The target is a bacterial DinB family protein: MFASSGLLDIHQRSHLSLQKLVDHCAGFSQEELSREIDGFGYPSIRHQLHHVIGAEHYWLGVLQGEMLVDEDPADMADIDALRAYRKRVVAKTVEYLQTADETELNTRRKVTAWGPREIELVPAHVILRTQTHIFQHQGQVAAMCRLLGRPISPGLDFPLT

The starting antibody Fv, with its heavy (HC) and light (LC) chains each numbered sequentially: VH: EVQLVESGGSVVQPGRALRLSCAASGITISDYNMYWVRQAPGKGLEWLGVIGYRNGNTYYADSVKGRFTISRDNSKNTLYLQMNSLRIEDTAVYYCAKDPSYLRRNYDYTAVWGQGTTVTVSS VL: QSVLTQPRSVSGSPGQSVTISCTGTSSDIGRLLFISWYQQHPGKAPKFMIYDDDKRASGVPDRFSGSKSGNTASLIISGLQAEDEADYYCSSLALDGSTVFGGGTQLTVL

A model of the two together, with the target as the first chain:
């Protein structure tokens, strides 16, 4: 059973970590942010950051029964565009959780996802998935930062303070 | 034209209760997150809490949590603030407001505030 | 203590530009989202002026503009007029779901 206040705390801490990564990435040029590196499914820092932010946006739309489309990846060429996109998505999730019904959050229900498919899920698990997804991709971006010559220091784990 | 009109402010003794009303016209309040904000004499603005449009659930600032309750009557298009266990520091002008919503992908980025109603808590 | 710090007062002469700052502390900078600005004349309710850091609300003259750089948001008023004399508040949604206001800035038009 997940309380909305607990999900808000998890969301806040996950985004403080992601913010640290985005701020580090501000040290790269636009060419470096877009530079494709072999071996990654999302092959540049820009693609990675756009994807992780866009996934949270998408799943929030699924929970509300709305199709929330990604911002155009071409519009996310610079770090300030990515910062603004992240803030818009974060504001939507905070607003959703701020007054979320605890029974709704913890009750399995049918949604439409992955195109026309009807699936059953628990809304709290969706929120948690979007946050754990951040850390999955942060590891990939940290590797990309090192390969591009600007490694990020440790401290991208879930914040304890 | 969107209008919010607060009423119910008065002079009351500490420990008493008071209910404020916010009558809305030009909007349907159940379509929006609705806020209460207060301003003590000579002081700044303090957000008190919100009632959510989706389910009518509420979220409060720590300063009033447990003492204040936000509710609405959709048939009267009216928002309420129930204030219990009033303290001298609750003396303020109380405003209701419609907030812009990030969650709804609509173009209503306006915030609308009422003119306020004055609550004085004194012994 | 307010998480958004504004100067207590600023002043300017008619026709000049003034800037009102709104600064988050370093410990709070990442906990705040988009900045809004409100204008409040004495005895009146606050009026919504700027949202999303730099967008003007409907009916707000284009001499009012907003910007944000790092942990500081700015309200810029060009071509200052006597009616601009008012209190100005910045506001933000915080990551914990609360809404916060700055302490307010009194603008005097000399």
């Amino acid at each position: 059973m997940f309380a909305s206040s607990g999900l808000l705390d998890i969301h806040q801490r996950s985004h403080l970590s992601l913010q640290k990564l985005v701020d580090h990435c501000a040290g790269f040029s636009q060419e470096e942010l877009s530079r494709e590196i072999d071996g990654f499914g999302y092959p540049s820092i820009r693609h990675q950051l756009h994807h992780v932010i866009g996934a949270e946006h998408y799943w929030l739309g699924v929970l509300q029964g709305e199709m929330l489309v990604d911002e155009d990846p071409a519009d996310m060429a610079d770090i300030d565009a990515l910062r603004a996109y992240r803030k818009r998505v974060v504001a939507k999730t905070v607003e959703y959780l701020q007054t979320a019904d605890e029974t709704e959050l913890n009750t399995r229900r049918k949604v439409t996802a992955w195109g026309p498919r009807e699936i059953e899920l628990v809304p709290a698990h969706v929120i948690l998935r979007t946050q754990t997804h951040i850390f999955q991709h942060q590891g990939q971006v940290a590797a990309m930062c090192r390969l591009l010559g600007r490694p990020i220091s440790p401290g991208l784990d879930f914040p304890l303070t | 034209e969107v209008q919010l009109v607060e009423s119910g402010g008065s002079v009351v003794q500490p420990g008493r209760a008071l209910r404020l009303s916010c009558a809305a016209s030009g909007i349907t309040i159940s379509d929006y997150n609705m806020y209460w904000v207060r301003q003590a004499p000579g002081k700044g603005l303090e957000w008190l809490g919100v009632i959510g449009y989706r389910n009518g659930n509420t979220y409060y600032a720590d300063s009033v949590k447990g003492r204040f309750t936000i509710s609405r009557d959709n048939s009267k298009n009216t928002l309420y603030l129930q204030m219990n266990s009033l303290r001298i520091e609750d003396t303020a002008v109380y405003y209701c407001a419609k907030d812009p919503s990030y969650l709804r992908r609509n173009y209503d980025y306006t915030a609308v505030w009422g003119q306020g109603t004055t609550v004085t808590v004194s012994s | 203590q307010s998480v958004l710090t504004q100067p207590r007062s600023v002043s300017g002469s008619p026709g000049q530009s003034v800037t009102i700052s709104c600064t988050g502390t370093s410990s709070d900078i990442g906990r705040l989202l988009f900045i809004s600005w409100y204008q409040q004349h004495p005895g009146k309710a606050p009026k919504f002026m700027i949202y999303d850091d730099d967008k003007r609300a409907s009916g707000v003259p284009d001499r009012f503009s907003g910007s944000k750089s790092g942990n500081t948001a700015s309200l810029i008023i060009s071509g200052l007029q006597a009616e601009d004399e008012a209190d100005y508040y910045c506001s933000s949604l915080a990551l914990d779901g609360s809404t916060v206001f700055g302490g307010g800035t009194q603008l005097t038009v000399l």

All structures and binding outcomes below come from computation, and none has been measured.

Q: With the starting design as the baseline, what is the effect of LC L33F + F34T, in CDR-L1?

A: The pair is predicted to be strongly deleterious and is dropped. In the baseline, LC Leu33 rests on Val90 and Ala91 of a target helix, and LC Phe34 covers Lys87 and Arg88 of the same helix. The variant has no reliable binding pose. Crowding at the first position or lost packing at the second could be responsible.

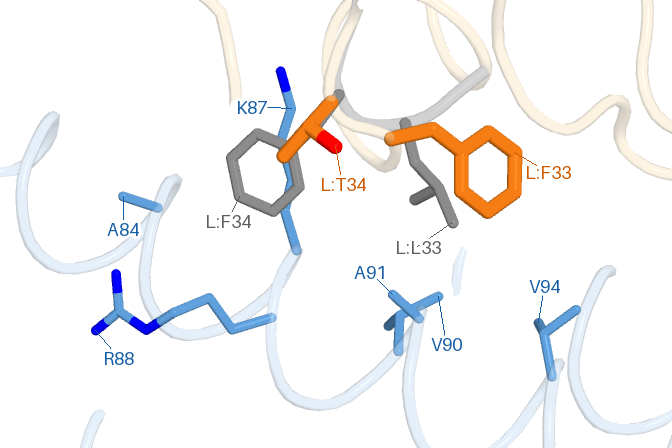
LC L33F + F34T near target Lys87, Arg88, Val90 and Ala91, with old side chains in gray, new ones in orange and target residues in blue. These views use one predicted model apiece and draw its polar contacts as dashes; a bond that most other predictions lack is treated as absent in the text.

Q: How does LC L33W fare on its own?

A: It ranks far worse, so leucine stays. The packing against target Val90 and Ala91 gives way to an uncertain pose. Tryptophan is hydrophobic too, which suggests that its large, rigid rings are the wrong shape for this patch.

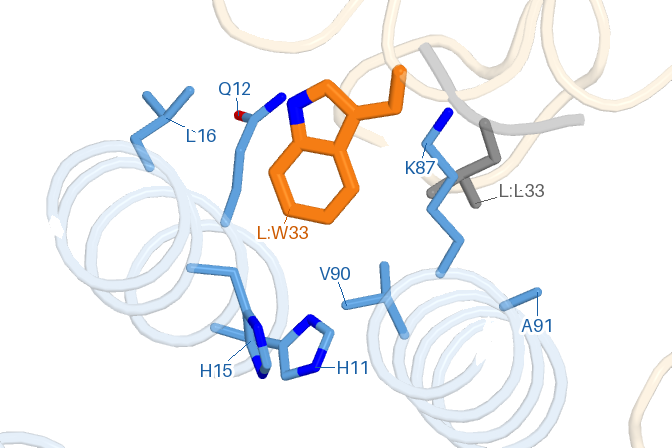
LC L33W with target His15, Leu16, Val90 and Ala91.

Q: What does LC L95F do in CDR-L3?

A: It is predicted to weaken binding greatly and is discarded. LC Leu95 lies against Gln12 and Leu16 on a helix near the target's N-terminus. With phenylalanine, the antibody cannot be placed with confidence, perhaps because a flat ring does not fit where the smaller, branched leucine does.

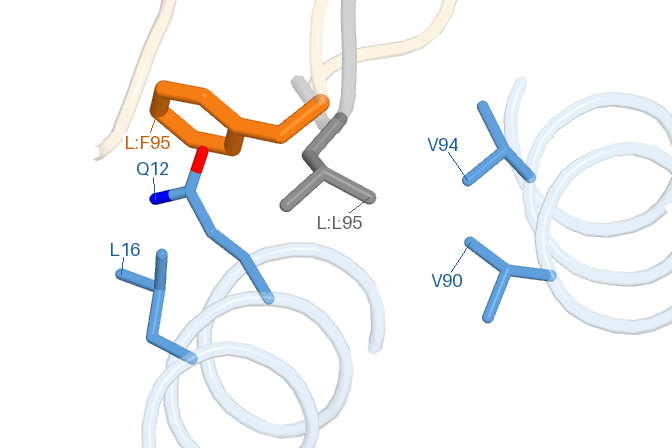
LC L95F with target Gln12, Leu16, Val90 and Val94.

Q: What follows from HC L103T, in CDR-H3?

A: The predicted effect is strongly negative, and the baseline stands. HC Leu103 nestles among target Gln64, Lys92, Glu95 and Tyr96, and its backbone hydrogen-bonds to Glu95. No dependable pose emerges with threonine, which is probably too short and polar to fill that space.

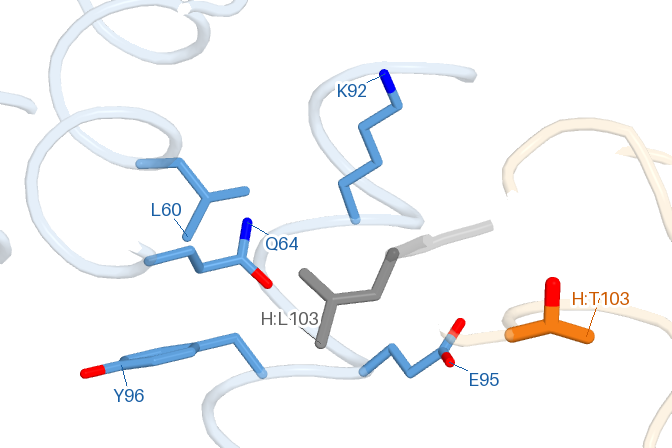
HC L103T with target Gln64, Lys92, Glu95 and Tyr96.

Q: How does LC R31Y, in CDR-L1, compare with the baseline?

A: It ranks worse and is not kept. LC Arg31 only grazes target Leu16, whereas tyrosine leans on target Gln19 and hydrogen-bonds to Asp23. These contacts look like a gain and do not explain the decline.

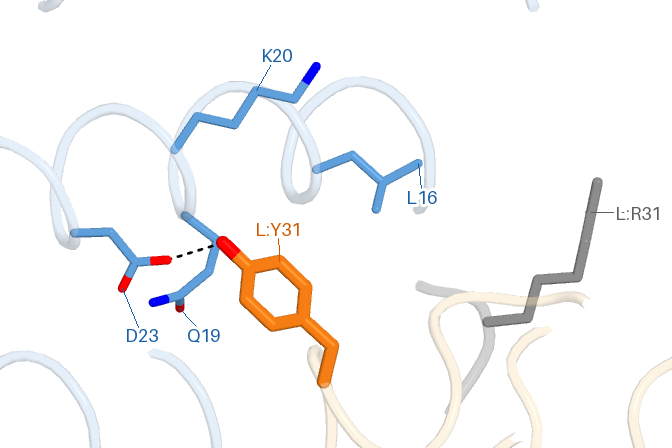
LC R31Y with target Leu16, Gln19, Lys20 and Asp23.

Q: What about LC R31N at the same position?

A: It is predicted to be neutral, and arginine remains. Asparagine just brushes target Gln19 and Lys87. Elsewhere, HC Asn55 gains a hydrogen bond to target Glu104 and HC Asn57 meets target Asp101, but HC Leu103 loses its backbone bond to target Glu95. LC Leu33 trades its packing against target Val90 and Ala91 for a backbone bond to Lys87. The gains and losses may roughly cancel.

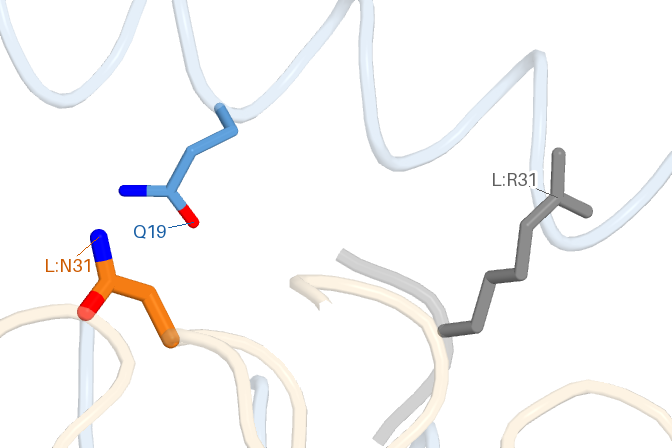
LC R31N with target Gln19.

Q: What is the effect of LC L93D, in CDR-L3?

A: This replacement is predicted to be highly deleterious and is rejected. LC Leu93 sits against target Ala91 and Val94, and the aspartate variant has no convincing pose. A likely reason is the cost of stripping water from a carboxylate beside nonpolar side chains that offer it no partner.

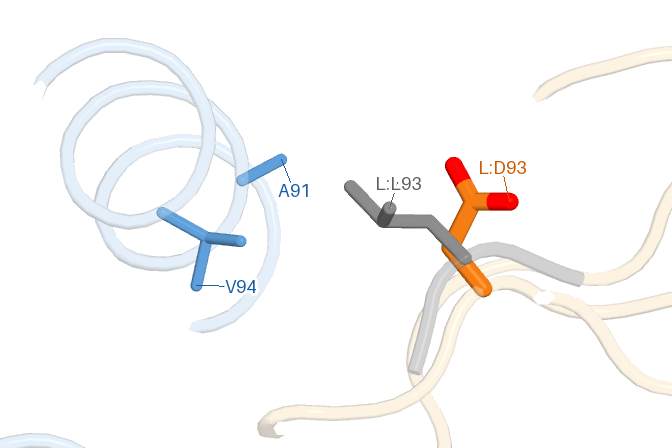
LC L93D with target Ala91 and Val94.

Q: How does LC T99Y, further along CDR-L3, fare?

A: It ranks better and becomes the baseline. Neither threonine nor tyrosine makes lasting contact with the target here, but HC Arg54 gains a hydrogen bond to the backbone of target Tyr96. The benefit may be indirect, through the way the antibody's loops sit together, though the contacts do not establish this.

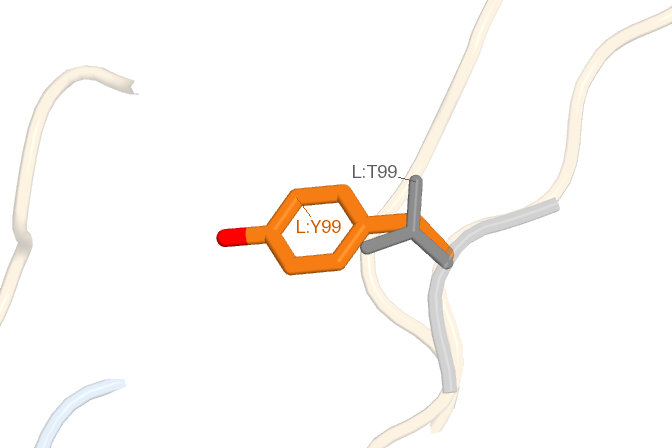
LC T99Y, with no target residue near enough to show.

Q: With LC Tyr99 in place, what does HC R54A do in CDR-H2?

A: It is predicted to weaken binding sharply, so arginine is retained. HC Arg54 lies against target Tyr96 and hydrogen-bonds to its backbone, while alanine holds no stable contact. New packing of HC Asn55 with target Asp101 and of LC Arg31 with target Leu16 apparently cannot make up for arginine's reach and hydrogen-bond donors.

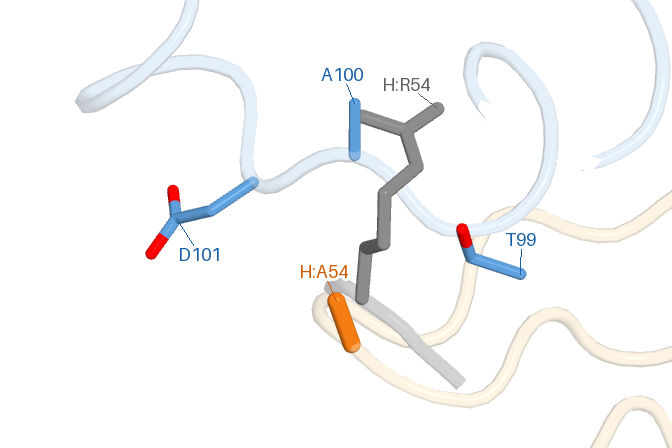
HC R54A with target Thr99, Ala100 and Asp101.

Q: What follows from LC A94N, in CDR-L3?

A: The predicted effect is positive, and the replacement joins the baseline. Like alanine, asparagine only skims target Val94. The contacts change in CDR-H3 instead: HC Tyr102 now reaches target Arg88, and HC Leu103 gives up packing with target Lys92 while gaining backbone hydrogen bonds to Gln64 and Lys92. This suggests an indirect effect on how that loop is seated.

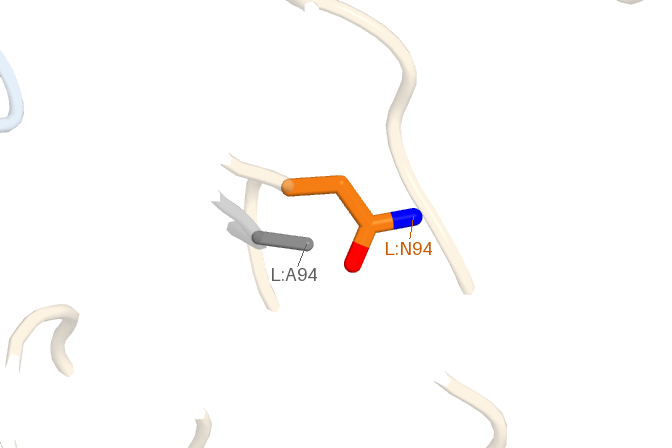
LC A94N, with no target residue near enough to show.

Q: How does HC N55T + LC F34P, in CDR-H2 and CDR-L1, compare?

A: The pair is predicted to be beneficial, and both replacements are carried forward. HC Thr55 keeps the hydrogen bond that asparagine makes to the backbone of target Thr99. LC Phe34 touches target Ala84, Lys87 and Arg88, whereas proline touches Lys87 and Ala91.

Other packing appears too: LC Asp52 with target Arg88, HC Tyr102 with target Lys92, and HC Arg105 with target Glu66. HC Asn57 loses its bond to the backbone of target Thr99, and LC Lys68 is no longer close to the like charge of target Lys87. A stiffer loop and less repulsion could help, but neither replacement can be credited alone.

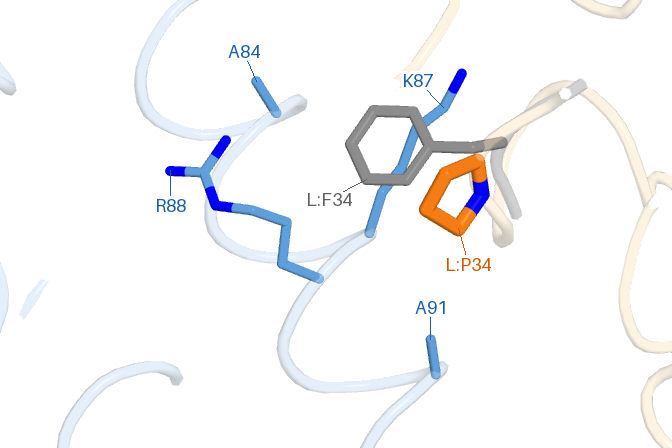
LC F34P with target Ala84, Lys87, Arg88 and Ala91.

Q: What is the effect of HC R105P + LC D28E, in CDR-H3 and CDR-L1?

A: The variant ranks worse and is set aside. Either acid at LC position 28 rests on target Leu16. HC Pro105 preserves the packing with target Glu66 and Leu68, but loses arginine's hydrogen bonds to Glu66 and the Met67 backbone. The backbone bond from HC Leu103 to target Gln64 also goes, and LC Lys68 again approaches target Lys87, although HC Leu103 and LC Tyr99 gain bonds to target Glu95. Proline's inability to donate hydrogen bonds is a plausible cause, but the glutamate may contribute.

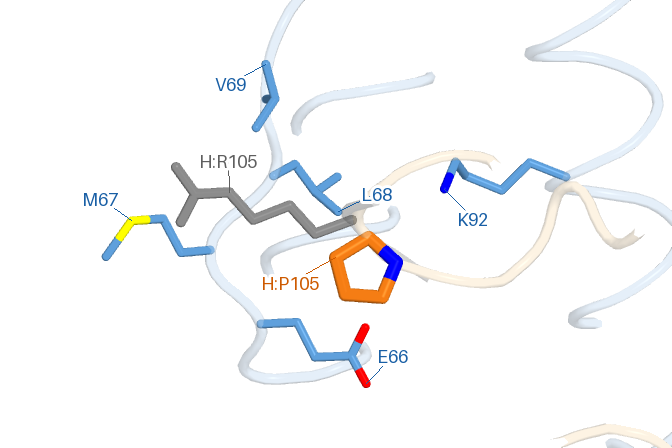
HC R105P with target Glu66, Met67 and Leu68.

Q: What does HC Y102M + Y107T do in CDR-H3?

A: Predicted binding is much weaker, so both tyrosines stay. HC Tyr102 lies across target Arg88, Ala91 and Lys92, with backbone hydrogen bonds to Lys92 and Glu95, and HC Tyr107 also meets target Arg88. The variant yields no trustworthy pose. Broad rings probably suit the long arginine and lysine side chains here, though each tyrosine's share is unresolved.

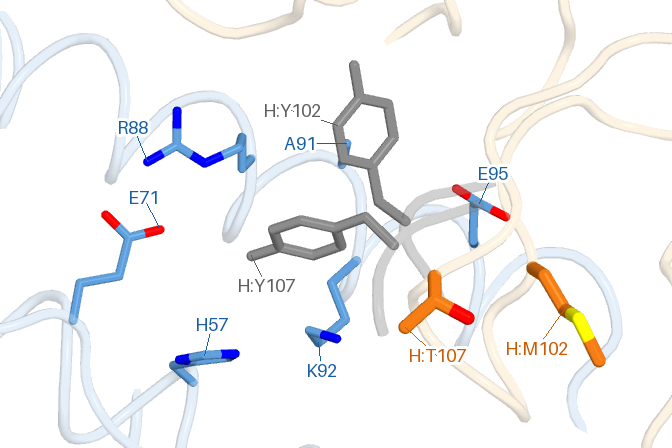
HC Y102M + Y107T with target Arg88, Ala91, Lys92 and Glu95.

Q: How does LC L32Y + L33P, in CDR-L1, fare?

A: It ranks far worse, leaving the baseline unchanged. LC Leu32 contacts target His15, Leu16 and Gln19, while LC Leu33 contacts target Val90 and Ala91, so together they span two helices. The variant's placement is uncertain. Tyrosine may be too bulky, proline may distort the loop, or both.

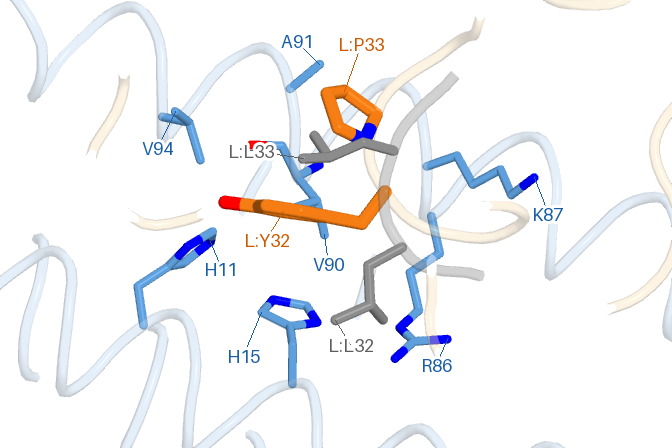
LC L32Y + L33P with target His15, Lys87, Val90 and Ala91.

Q: What follows from HC G52Y + LC L93I, in CDR-H2 and CDR-L3?

A: The predicted effect is large and negative, and neither replacement is kept. HC Gly52 makes only glancing contact with target Thr99, while LC Leu93 fits against target Ala91, Val94 and Glu95. No well-defined complex emerges for the variant. There may be no room for a ring in place of glycine, or isoleucine's branching may spoil the fit, and this variant cannot separate the two.

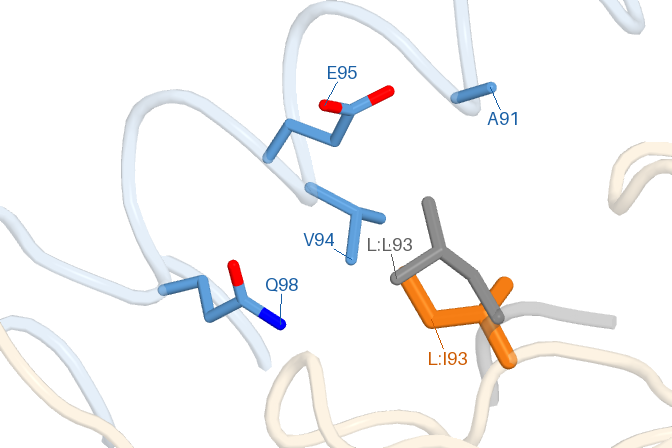
LC L93I with target Ala91, Val94, Glu95 and Gln98.

The best design carries HC N55T + LC F34P + LC A94N + LC T99Y. It ranks far better than the start and has a confidently predicted interface. Its sequence is: VH: EVQLVESGGSVVQPGRALRLSCAASGITISDYNMYWVRQAPGKGLEWLGVIGYRTGNTYYADSVKGRFTISRDNSKNTLYLQMNSLRIEDTAVYYCAKDPSYLRRNYDYTAVWGQGTTVTVSS VL: QSVLTQPRSVSGSPGQSVTISCTGTSSDIGRLLPISWYQQHPGKAPKFMIYDDDKRASGVPDRFSGSKSGNTASLIISGLQAEDEADYYCSSLNLDGSYVFGGGTQLTVL

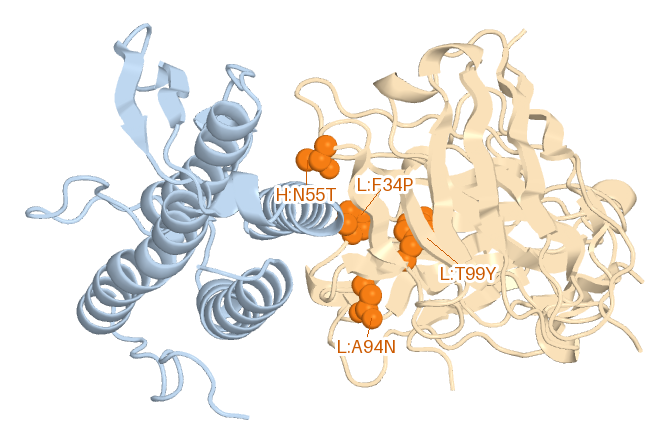
The final complex, with the target in pale blue, the antibody in pale orange and the side chains that differ from the start as orange spheres.

Against this target, the predictions favor a binder that covers the helix from Lys87 to Thr99 and reaches across to Gln12, Leu16 and Gln19. They favor leucine at LC positions 33, 93 and 95 and at HC position 103, and a long hydrogen-bond donor, HC Arg54, beside target Tyr96. Paired replacements give less direct support to aromatic rings at HC positions 102 and 107, arginine at HC position 105, and HC Thr55 together with LC Pro34. LC Asn94 and Tyr99 are favored despite little or no target contact, so positions just behind the interface deserve attention.

The predictions disfavor aromatic bulk at LC positions 33 and 95, a negative charge facing target Ala91 and Val94, and shorter side chains in place of HC Arg54 or Leu103.